# An antibody Fv against a Chloroflexota DNA-binding protein

Charged and polar side chains are costly to bury unless a partner replaces the water they lose. This site, on a DNA-binding protein from Chloroflexota, mixes helical glutamates with basic, amide and nonpolar groups, so an antibody must reconcile close packing with polar pairing.

Target sequence: MARKTKLMVRVEEQHQRPLEKLLPEMVNEMGLSATADELGLSKATLGYWLLKLGINVRRVALAPGETLEVKRIS

Starting Fv: VH: EVQLLESGGGLVQPGGSLRLSCAASGITDFRKLYLYWVRQAPGKGLEWIGSIGPGRLSFTYYADSAKGRFTISRDNSKNTLYLQMNSLRAEDTAVYYCARIKVTAEPTEYLWGQGTLVTVSS VL: DIQMTQSPSSLSASVGDRVTITCQASESIYKNFLAWYQQKPGKAPKLLIYRADILQSGVPSRFSGSGSGTDFTLTISSLQPEDFATYYCQQIVDRDTGRWTFGGGTKVEIK

Co-folded model of the target and the binder:
């Protein structure tokens, strides 16, 4: 993947987790805005990190009572 | 002064259960900390068991040796970290440490508890 | 997962000796993720070096760390009686899993 900036590496140190796992987990749990706030980032910076790391954020609509099962590729 | 203190260790039979506690004192914002369990079998090296994230980031991660048998949790109102251990085996005999490592702070605060001994024996 | 291979597993040395302990990661890691600990019997590990080469506050200057990529070294320039202990390296962010990985340890004994 892409090389990480000093700030990216510092966030990984602080959270003891690679961004490729941390960011999808946070965004899925609390959304983009809250993730940016929690990490002390602007939404633009978070957006840049997601792009640089190849993390795709998609929205889906679910009927009442419907669930989504996520399958990881590879 | 920040301190971590483990408790709840003891002798338990194989197949048994035990809950360890790690009480934190002197910490101003416990709910925002990443916390860890590490064990050390007698005469052996250090083995990471798992970790738990803060607040909304309360994701838990486990070593393969712990998956399915151990559960990490925290109670932020009591500044306490827990390790629930089920289906214990002889190879789980170890001193269990709780830890917080803050590698980016100034001054750097690296805290390990004193450890609590768990002995799994018939 | 990244494996941390520490060598030697044990060594004997005299007071005043220069001691070098190595730690090799199975894949390249950022220096930020490498730490060194000292542990004495019956005690919790004590941090010596973080970010591969930064000395923790209160640790004697005879301890130093170096390295980058896959190869890292802890050096004790002049061994003192209180330095007889076991030393561990640690990698704090596994690139695939995020787990901590410790080296197997190096026991430093009096000759």
């Amino acid at each position: 993947m892409a090389r990480k900036t000093k700030l990216m590496v510092r966030v990984e140190e602080q959270h003891q987790r690679p961004l490729e796992k941390l960011l999808p987990e946070m965004v899925n749990e609390m959304g983009l805005s809250a993730t940016a706030d929690e990490l002390g980032l602007s939404k633009a910076t978070l957006g840049y990190w997601l792009l640089k790391l190849g993390i795709n954020v998609r929205r889906v609509a679910l009927a009442p009572g419907e669930t989504l099962e996520v399958k990881r590729i590879s | 002064e920040v301190q971590l203190l483990e408790s709840g260790g003891g002798l338990v039979q194989p197949g048994g259960s035990l809950r360890l506690s790690c009480a934190a004192s002197g910490i101003t914002d416990f709910r925002k900390l990443y916390l860890y369990w590490v064990r050390q079998a007698p005469g052996k090296g250090l083995e990471w068991i798992g970790s738990i994230g803060p607040g909304r980031l309360s994701f838990t991660y486990y070593a393969d040796s712990a998956k399915g048998r151990f559960t990490i949790s925290r109670d932020n109102s009591k500044n306490t970290l827990y390790l629930q251990m089920n289906s214990l085996r002889a190879e789980d005999t170890a001193v269990y440490y709780c830890a917080r490592i803050k590698v980016t702070a100034e001054p750097t605060e690296y805290l390990w508890g004193q450890g609590t001994l768990v002995t799994v024996s018939s | 997962d990244i494996q941390m291979t520490q060598s030697p597993s044990s060594l004997s040395a005299s007071v005043g000796d220069r001691v070098t302990i190595t730690c090799q990661a199975s894949e390249s890691i950022y220096k930020n993720f490498l730490a060194w600990y000292q542990q004495k019997p019956g005690k919790a590990p004590k941090l010596l070096i973080y970010r591969a080469d930064i000395l923790q506050s209160g640790v004697p200057s005879r301890f130093s760390g170096s390295g980058s990529g896959t190869d890292f070294t802890l050096t004790i320039s002049s061994l003192q009686p209180e330095d007889f202990a076991t030393y561990y390296c640690q990698q704090i962010v596994d690139r695939d899993t995020g787990r901590w990985t410790f080296g197997g340890g190096t026991k430093v004994e009096i000759k």

All structures and binding effects described here come from computation, not experiment. The prefixes H: and L: mark the antibody's heavy and light chains, each numbered sequentially; unprefixed residues belong to the target. Each candidate is built from and compared with the reference, the best design so far.

## H:Tyr36→Leu + L:Asp96→Gln + L:Gly98→Met

This candidate scores below the starting design. In the reference, H:Tyr36 packs against Gln16, L:Asp96 makes a backbone hydrogen bond with Lys21, and L:Gly98 grazes Gln16 and Pro18. Methionine may crowd that part of CDR-L3, but the candidate has no reliable binding geometry to inspect.

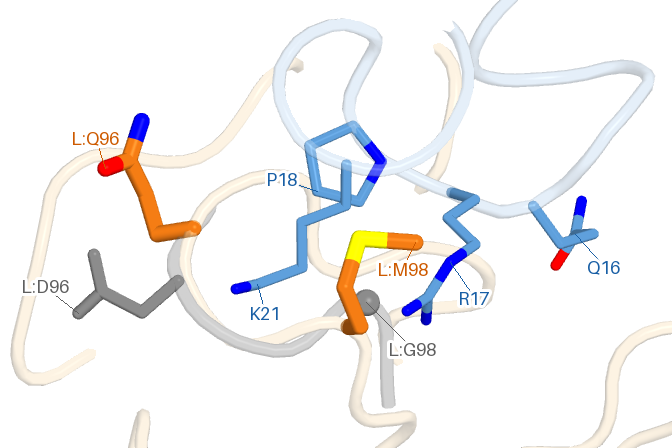
L:Gly98→Met and L:Asp96→Gln overlaid on the reference pose near Gln16, Arg17, Pro18 and Lys21, with old side chains gray, new ones orange and target residues blue. In every panel, a dashed line is a polar contact in that particular model; a bond that most other predictions lack is treated as absent in the text.

## H:Arg56→Lys + L:Ile92→Leu

Predicted binding is weaker. H:Arg56 originally rests on Met30, and L:Ile92 on Gln16. The changes preserve charge and hydrophobicity, yet the complex cannot be modelled with confidence, which hints that side-chain shape matters.

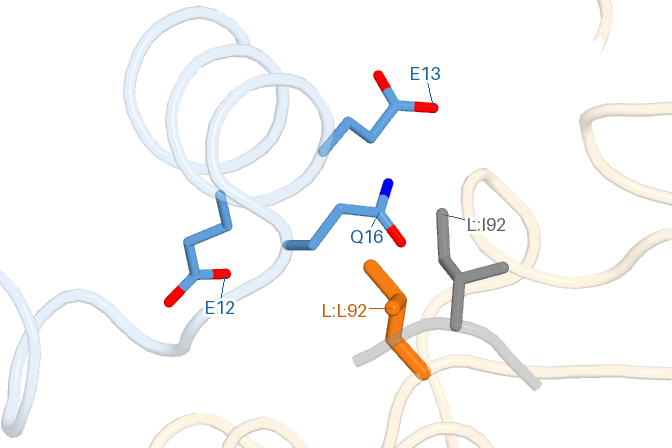
L:Ile92→Leu overlaid on the reference pose, with Glu12, Glu13 and Gln16.

## L:Phe33→Tyr + L:Ile92→Thr

The pair is predicted to destabilize the complex. Each change introduces a hydroxyl where a nonpolar residue packs: L:Phe33 against Val9, Glu12 and Glu13, and L:Ile92 against Gln16. The candidate's placement is too uncertain to show whether either finds a partner.

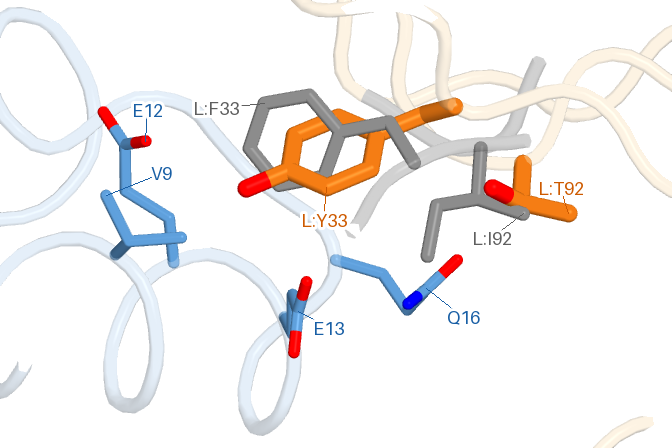
L:Phe33→Tyr and L:Ile92→Thr beside Val9, Glu12, Glu13 and Gln16.

## L:Arg51→Tyr + L:Val93→Leu

Predicted affinity decreases. Tyrosine cannot reproduce the salt bridge from L:Arg51 in CDR-L2 to Glu13, while leucine reshapes a side chain lying against Gln16, Arg17 and Pro18. Lost charge pairing is a plausible cause, though no dependable pose emerges.

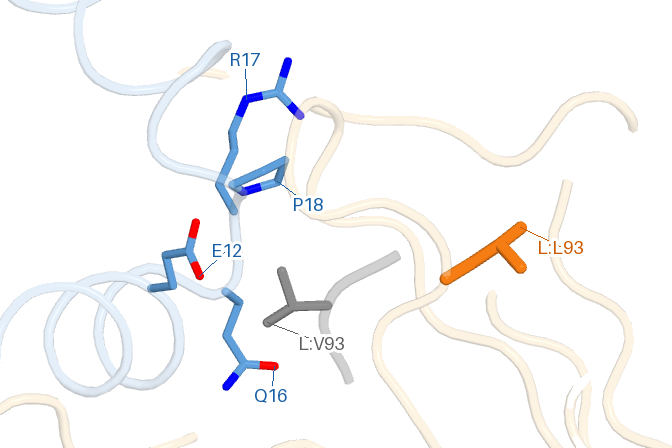
L:Val93→Leu overlaid on the reference pose, near Glu12, Gln16, Arg17 and Pro18.

## H:Thr104→Asn + L:Tyr30→Ile

These changes are predicted to be deleterious. H:Thr104 in CDR-H3 only brushes Arg10 and Gln14, whereas L:Tyr30 in CDR-L1 packs against Val9. Isoleucine gives up the ring and hydroxyl, but with the new geometry unresolved, the cause remains open.

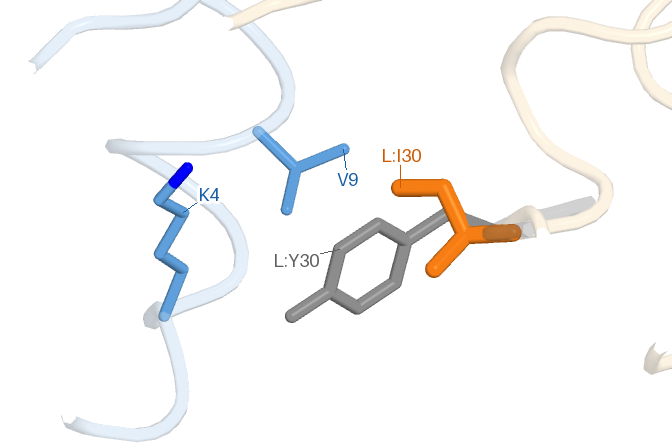
L:Tyr30→Ile overlaid on the reference pose, with Lys4 and Val9.

## L:Val93→Ile + L:Trp100→His

Predicted binding is much stronger, and this candidate becomes the reference. In CDR-L3, isoleucine keeps valine's contacts with Gln16, Arg17 and Pro18, while histidine packs against Gln16 where tryptophan formed a hydrogen bond.

The pose also shifts. H:Tyr34 gains packing on Gln16, H:Pro54 meets His15, and H:Arg56 makes a backbone hydrogen bond with Glu38. The H:Tyr34–His15 and H:Tyr61–Glu25 hydrogen bonds disappear, as does H:Tyr36 packing on Gln16. The smaller ring may let the Fv settle better, although the two changes cannot be separated.

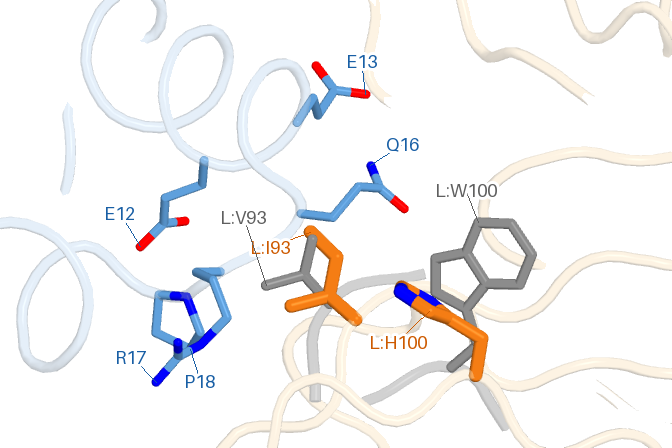
L:Val93→Ile and L:Trp100→His with Glu12, Glu13, Gln16, Arg17 and Pro18.

## H:Tyr34→His + H:Pro54→Tyr + H:Ile101→Gly

Predicted affinity falls sharply. The original residues surround His15 and Gln16: H:Tyr34 touches both, H:Pro54 the former and H:Ile101 the latter. Shrinking two side chains and enlarging the other probably spoils that fit, and no credible pose remains.

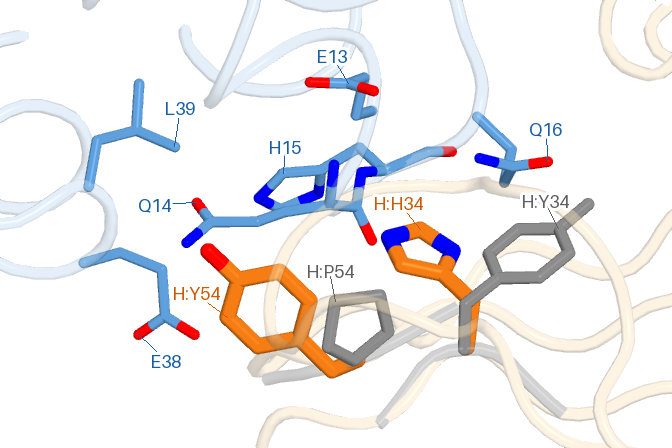
H:Tyr34→His and H:Pro54→Tyr overlaid on the reference pose, near Glu13, Gln14, His15, Gln16, Glu38 and Leu39.

## H:Tyr34→Phe + H:Thr108→Leu + L:Arg95→Gln

The candidate scores below the reference. Phenylalanine preserves packing on His15 and Gln16, while H:Leu108 and L:Gln95 turn marginal contacts into packing on Glu13 and Pro18, respectively. An L:Arg51–Glu13 salt bridge and a backbone hydrogen bond between L:Asp96 and Arg17 also appear. These gains leave the decline unexplained.

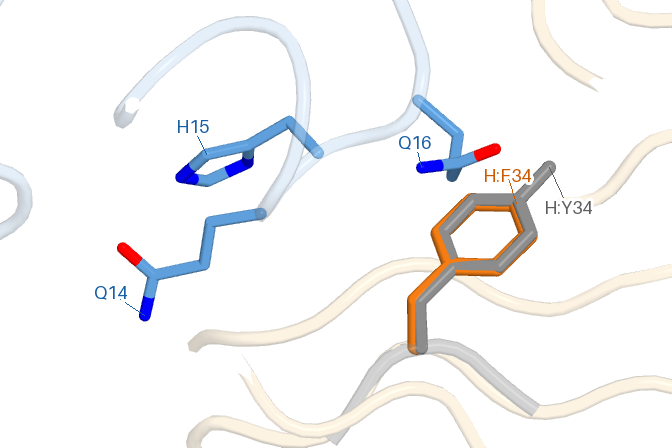
H:Tyr34→Phe beside Gln14, His15 and Gln16.

## H:Gly55→Glu + L:Tyr30→Lys + L:Asp96→Glu

This combination is predicted to destabilize the complex. In the reference, L:Tyr30 hydrogen-bonds to Lys4 and Glu12 and packs on Glu12 and Pro18; lysine only rests against Val9. Lengthening L:Asp96 breaks its salt bridge with Lys21, and H:Glu55, perhaps repelled by Glu38, holds no lasting contact. The pose shifts, regaining some starting contacts but surrendering the heavy-chain ones acquired with L:Ile93 and L:His100.

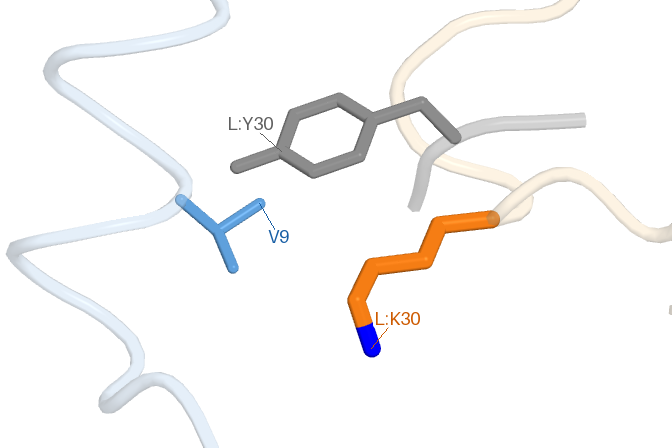
L:Tyr30→Lys near Val9, with the reference binder overlaid on the new pose.

## H:Pro107→Gly + L:Phe33→Tyr

Predicted affinity increases, making this the new reference. L:Tyr33 keeps the ring against Glu13 and adds a hydrogen bond, a natural match for a carboxylate. The H:Tyr36–Gln16 and L:Tyr50–Glu13 hydrogen bonds are lost. Neither residue at H:107 steadily touches the target, though glycine could contribute by loosening CDR-H3. The earlier decline with L:Tyr33 involved a different background and companion change.

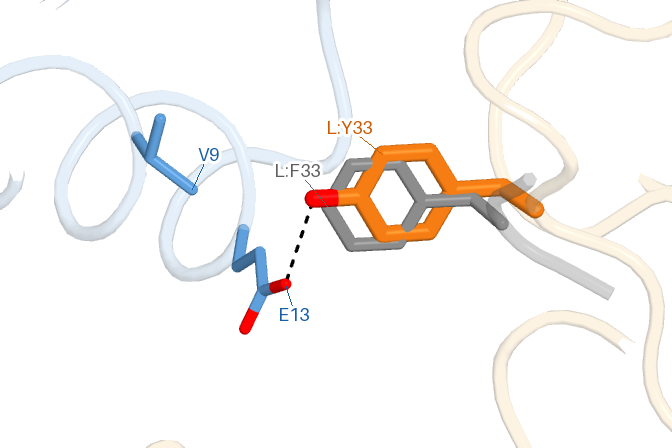
L:Phe33→Tyr beside Val9 and Glu13.

## H:Arg56→Ser + L:Tyr33→Leu

Predicted binding is far weaker. Serine hydrogen-bonds to Glu38 and keeps the backbone bond, but lacks arginine's salt bridge and its packing on Met30 and Glu38. Leucine touches Glu13 without hydrogen-bonding, and L:Tyr50 loses its packing there. A new H:Arg31–Glu38 salt bridge apparently cannot compensate.

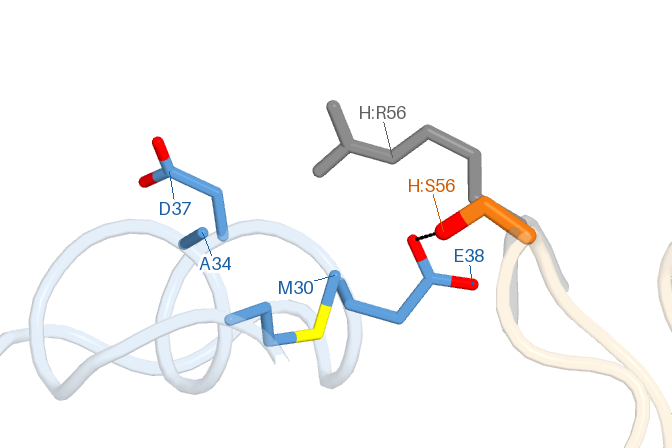
H:Arg56→Ser with Met30, Ala34, Asp37 and Glu38.

## L:Arg99→Leu + L:His100→Trp

The pair is predicted to be strongly deleterious. L:Arg99 has no persistent target contact, whereas L:His100 packs against Gln16. Restoring tryptophan may crowd this spot, but the pose becomes indeterminate, and leucine could also disturb the loop.

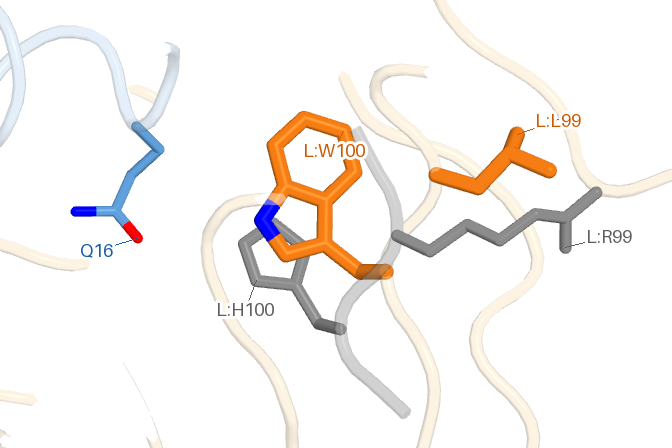
L:His100→Trp and L:Arg99→Leu with Gln16.

## L:Tyr33→Ile + L:Asp96→Ser

The candidate scores far below the reference. Isoleucine packs on Glu13 but cannot hydrogen-bond to it, and serine forfeits the Lys21 salt bridge. L:Lys31 also loses its pairing with Glu12. These losses seem to outweigh relief of the L:Lys31–Lys4 repulsion, an H:Arg31–Glu38 salt bridge, and new packing on Gln16 and Pro18.

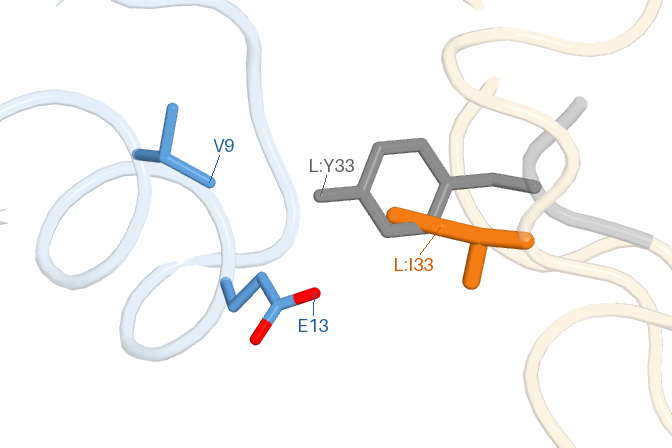
L:Tyr33→Ile beside Val9 and Glu13.

## H:Arg31→Ser + H:Thr108→Pro + L:Ile92→Thr

These changes are predicted to stabilize the complex and are carried forward. Position H:31 remains without steady contact, L:92 still only skims Gln16, and proline drops the H:Thr108 hydrogen bond to Glu13. L:Ile93 gains packing on Glu13, while L:Tyr50 loses it and the L:Lys31–Glu12 salt bridge breaks. The contacts hardly account for the gain; proline may stiffen CDR-H3 favorably.

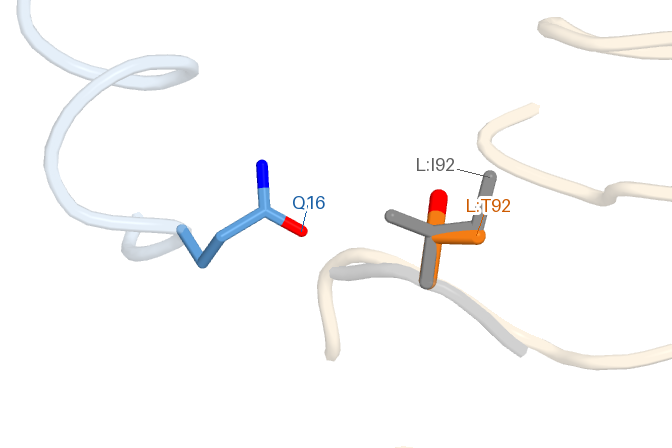
L:Ile92→Thr beside Gln16.

## L:Tyr33→Leu + L:Ile93→Tyr + L:Gly98→Asn

Predicted affinity drops steeply. L:Leu33 disengages from Glu13, and L:Tyr93 trades Glu13 for Glu12 while retaining Gln16, Arg17 and Pro18. Asparagine turns a glancing contact into hydrogen bonds with Arg17 and the Gln16 backbone, but H:Tyr61–Arg17 and L:Tyr30–Glu12 are broken. The new bonds appear merely to replace old ones while Glu13 loses partners.

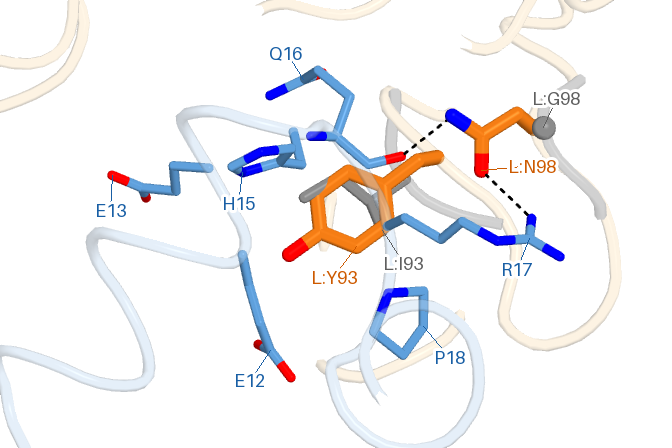
L:Ile93→Tyr and L:Gly98→Asn with Glu12, Glu13, His15, Gln16, Arg17 and Pro18.

## H:Arg56→Leu + H:Ile101→Ala

The pair is predicted to be roughly neutral, and the reference stands. Leucine loses the Glu38 salt bridge but keeps the backbone bond and packing on Met30 and Glu38, suggesting that arginine's hydrocarbon stem does much of the work. Alanine still touches Gln16. New H:Tyr110–Gln16 and H:Pro108–Glu13 contacts may offset lost L:His100–Gln16 and L:Ile93–Glu13 packing.

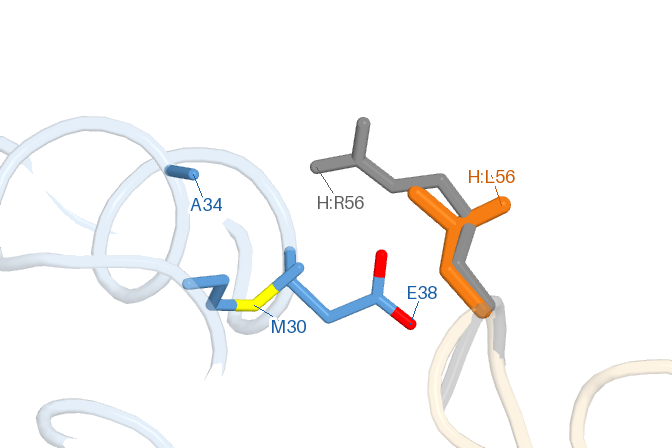
H:Arg56→Leu near Met30, Ala34 and Glu38.

## H:Gly55→Asn + L:Tyr33→Asn

Predicted binding is weaker. H:Asn55 packs on Glu38, which glycine barely reaches, and L:Thr97 gains a backbone hydrogen bond with Arg17. However, L:Asn33 loses both packing and hydrogen bonding to Glu13, and L:Ile93 also lets go of that residue. Polarity without tyrosine's reach seems insufficient.

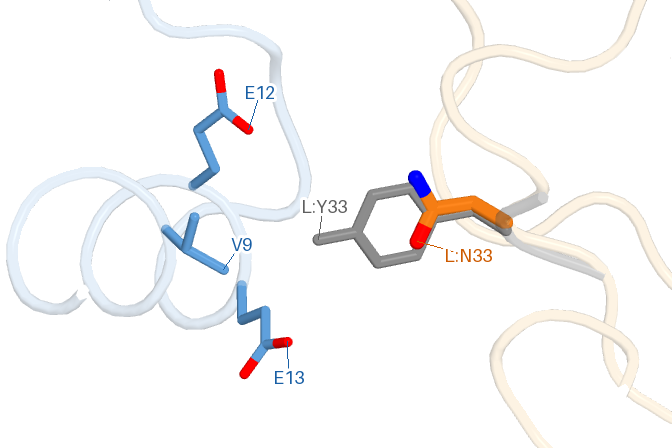
L:Tyr33→Asn with Val9, Glu12 and Glu13.

## What the target asks of a binder

The best design carries H:Arg31→Ser + H:Pro107→Gly + H:Thr108→Pro + L:Phe33→Tyr + L:Ile92→Thr + L:Val93→Ile + L:Trp100→His. It scores far above the start, with a confidently modelled interface.

Final Fv: VH: EVQLLESGGGLVQPGGSLRLSCAASGITDFSKLYLYWVRQAPGKGLEWIGSIGPGRLSFTYYADSAKGRFTISRDNSKNTLYLQMNSLRAEDTAVYYCARIKVTAEGPEYLWGQGTLVTVSS VL: DIQMTQSPSSLSASVGDRVTITCQASESIYKNYLAWYQQKPGKAPKLLIYRADILQSGVPSRFSGSGSGTDFTLTISSLQPEDFATYYCQQTIDRDTGRHTFGGGTKVEIK

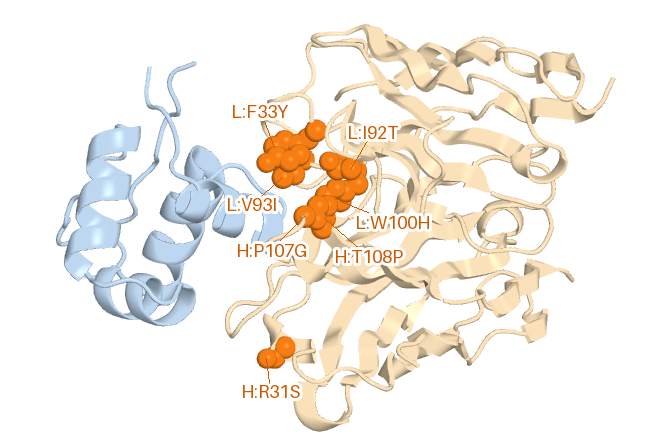
The final complex, with the target pale blue, the binder pale orange and side chains that differ from the start as orange spheres.

The predictions favor close packing around the target's His15–Pro18 stretch, supplied by aromatic H:Tyr34, compact H:Pro54 and L:His100, and branched L:Ile93 and H:Ile101. On the helix from Leu22 to Met30, H:Leu57 and H:Phe59 provide nonpolar cover, while H:56 appears to need enough hydrocarbon to reach Met30, with charge less important.

Around this packing, the models favor well-placed polar partners: L:Tyr33 and L:Arg51 for Glu13, L:Tyr30 for Lys4 and Glu12, framework H:Tyr61 for Arg17, and a short carboxylate at L:96 for Lys21.

Since every change is tested in combination, individual preferences remain inferences. The predictions argue against aliphatic or short polar residues at L:33, tryptophan at L:100, removing the L:Tyr30 ring, and adding contacts at the expense of established polar pairs.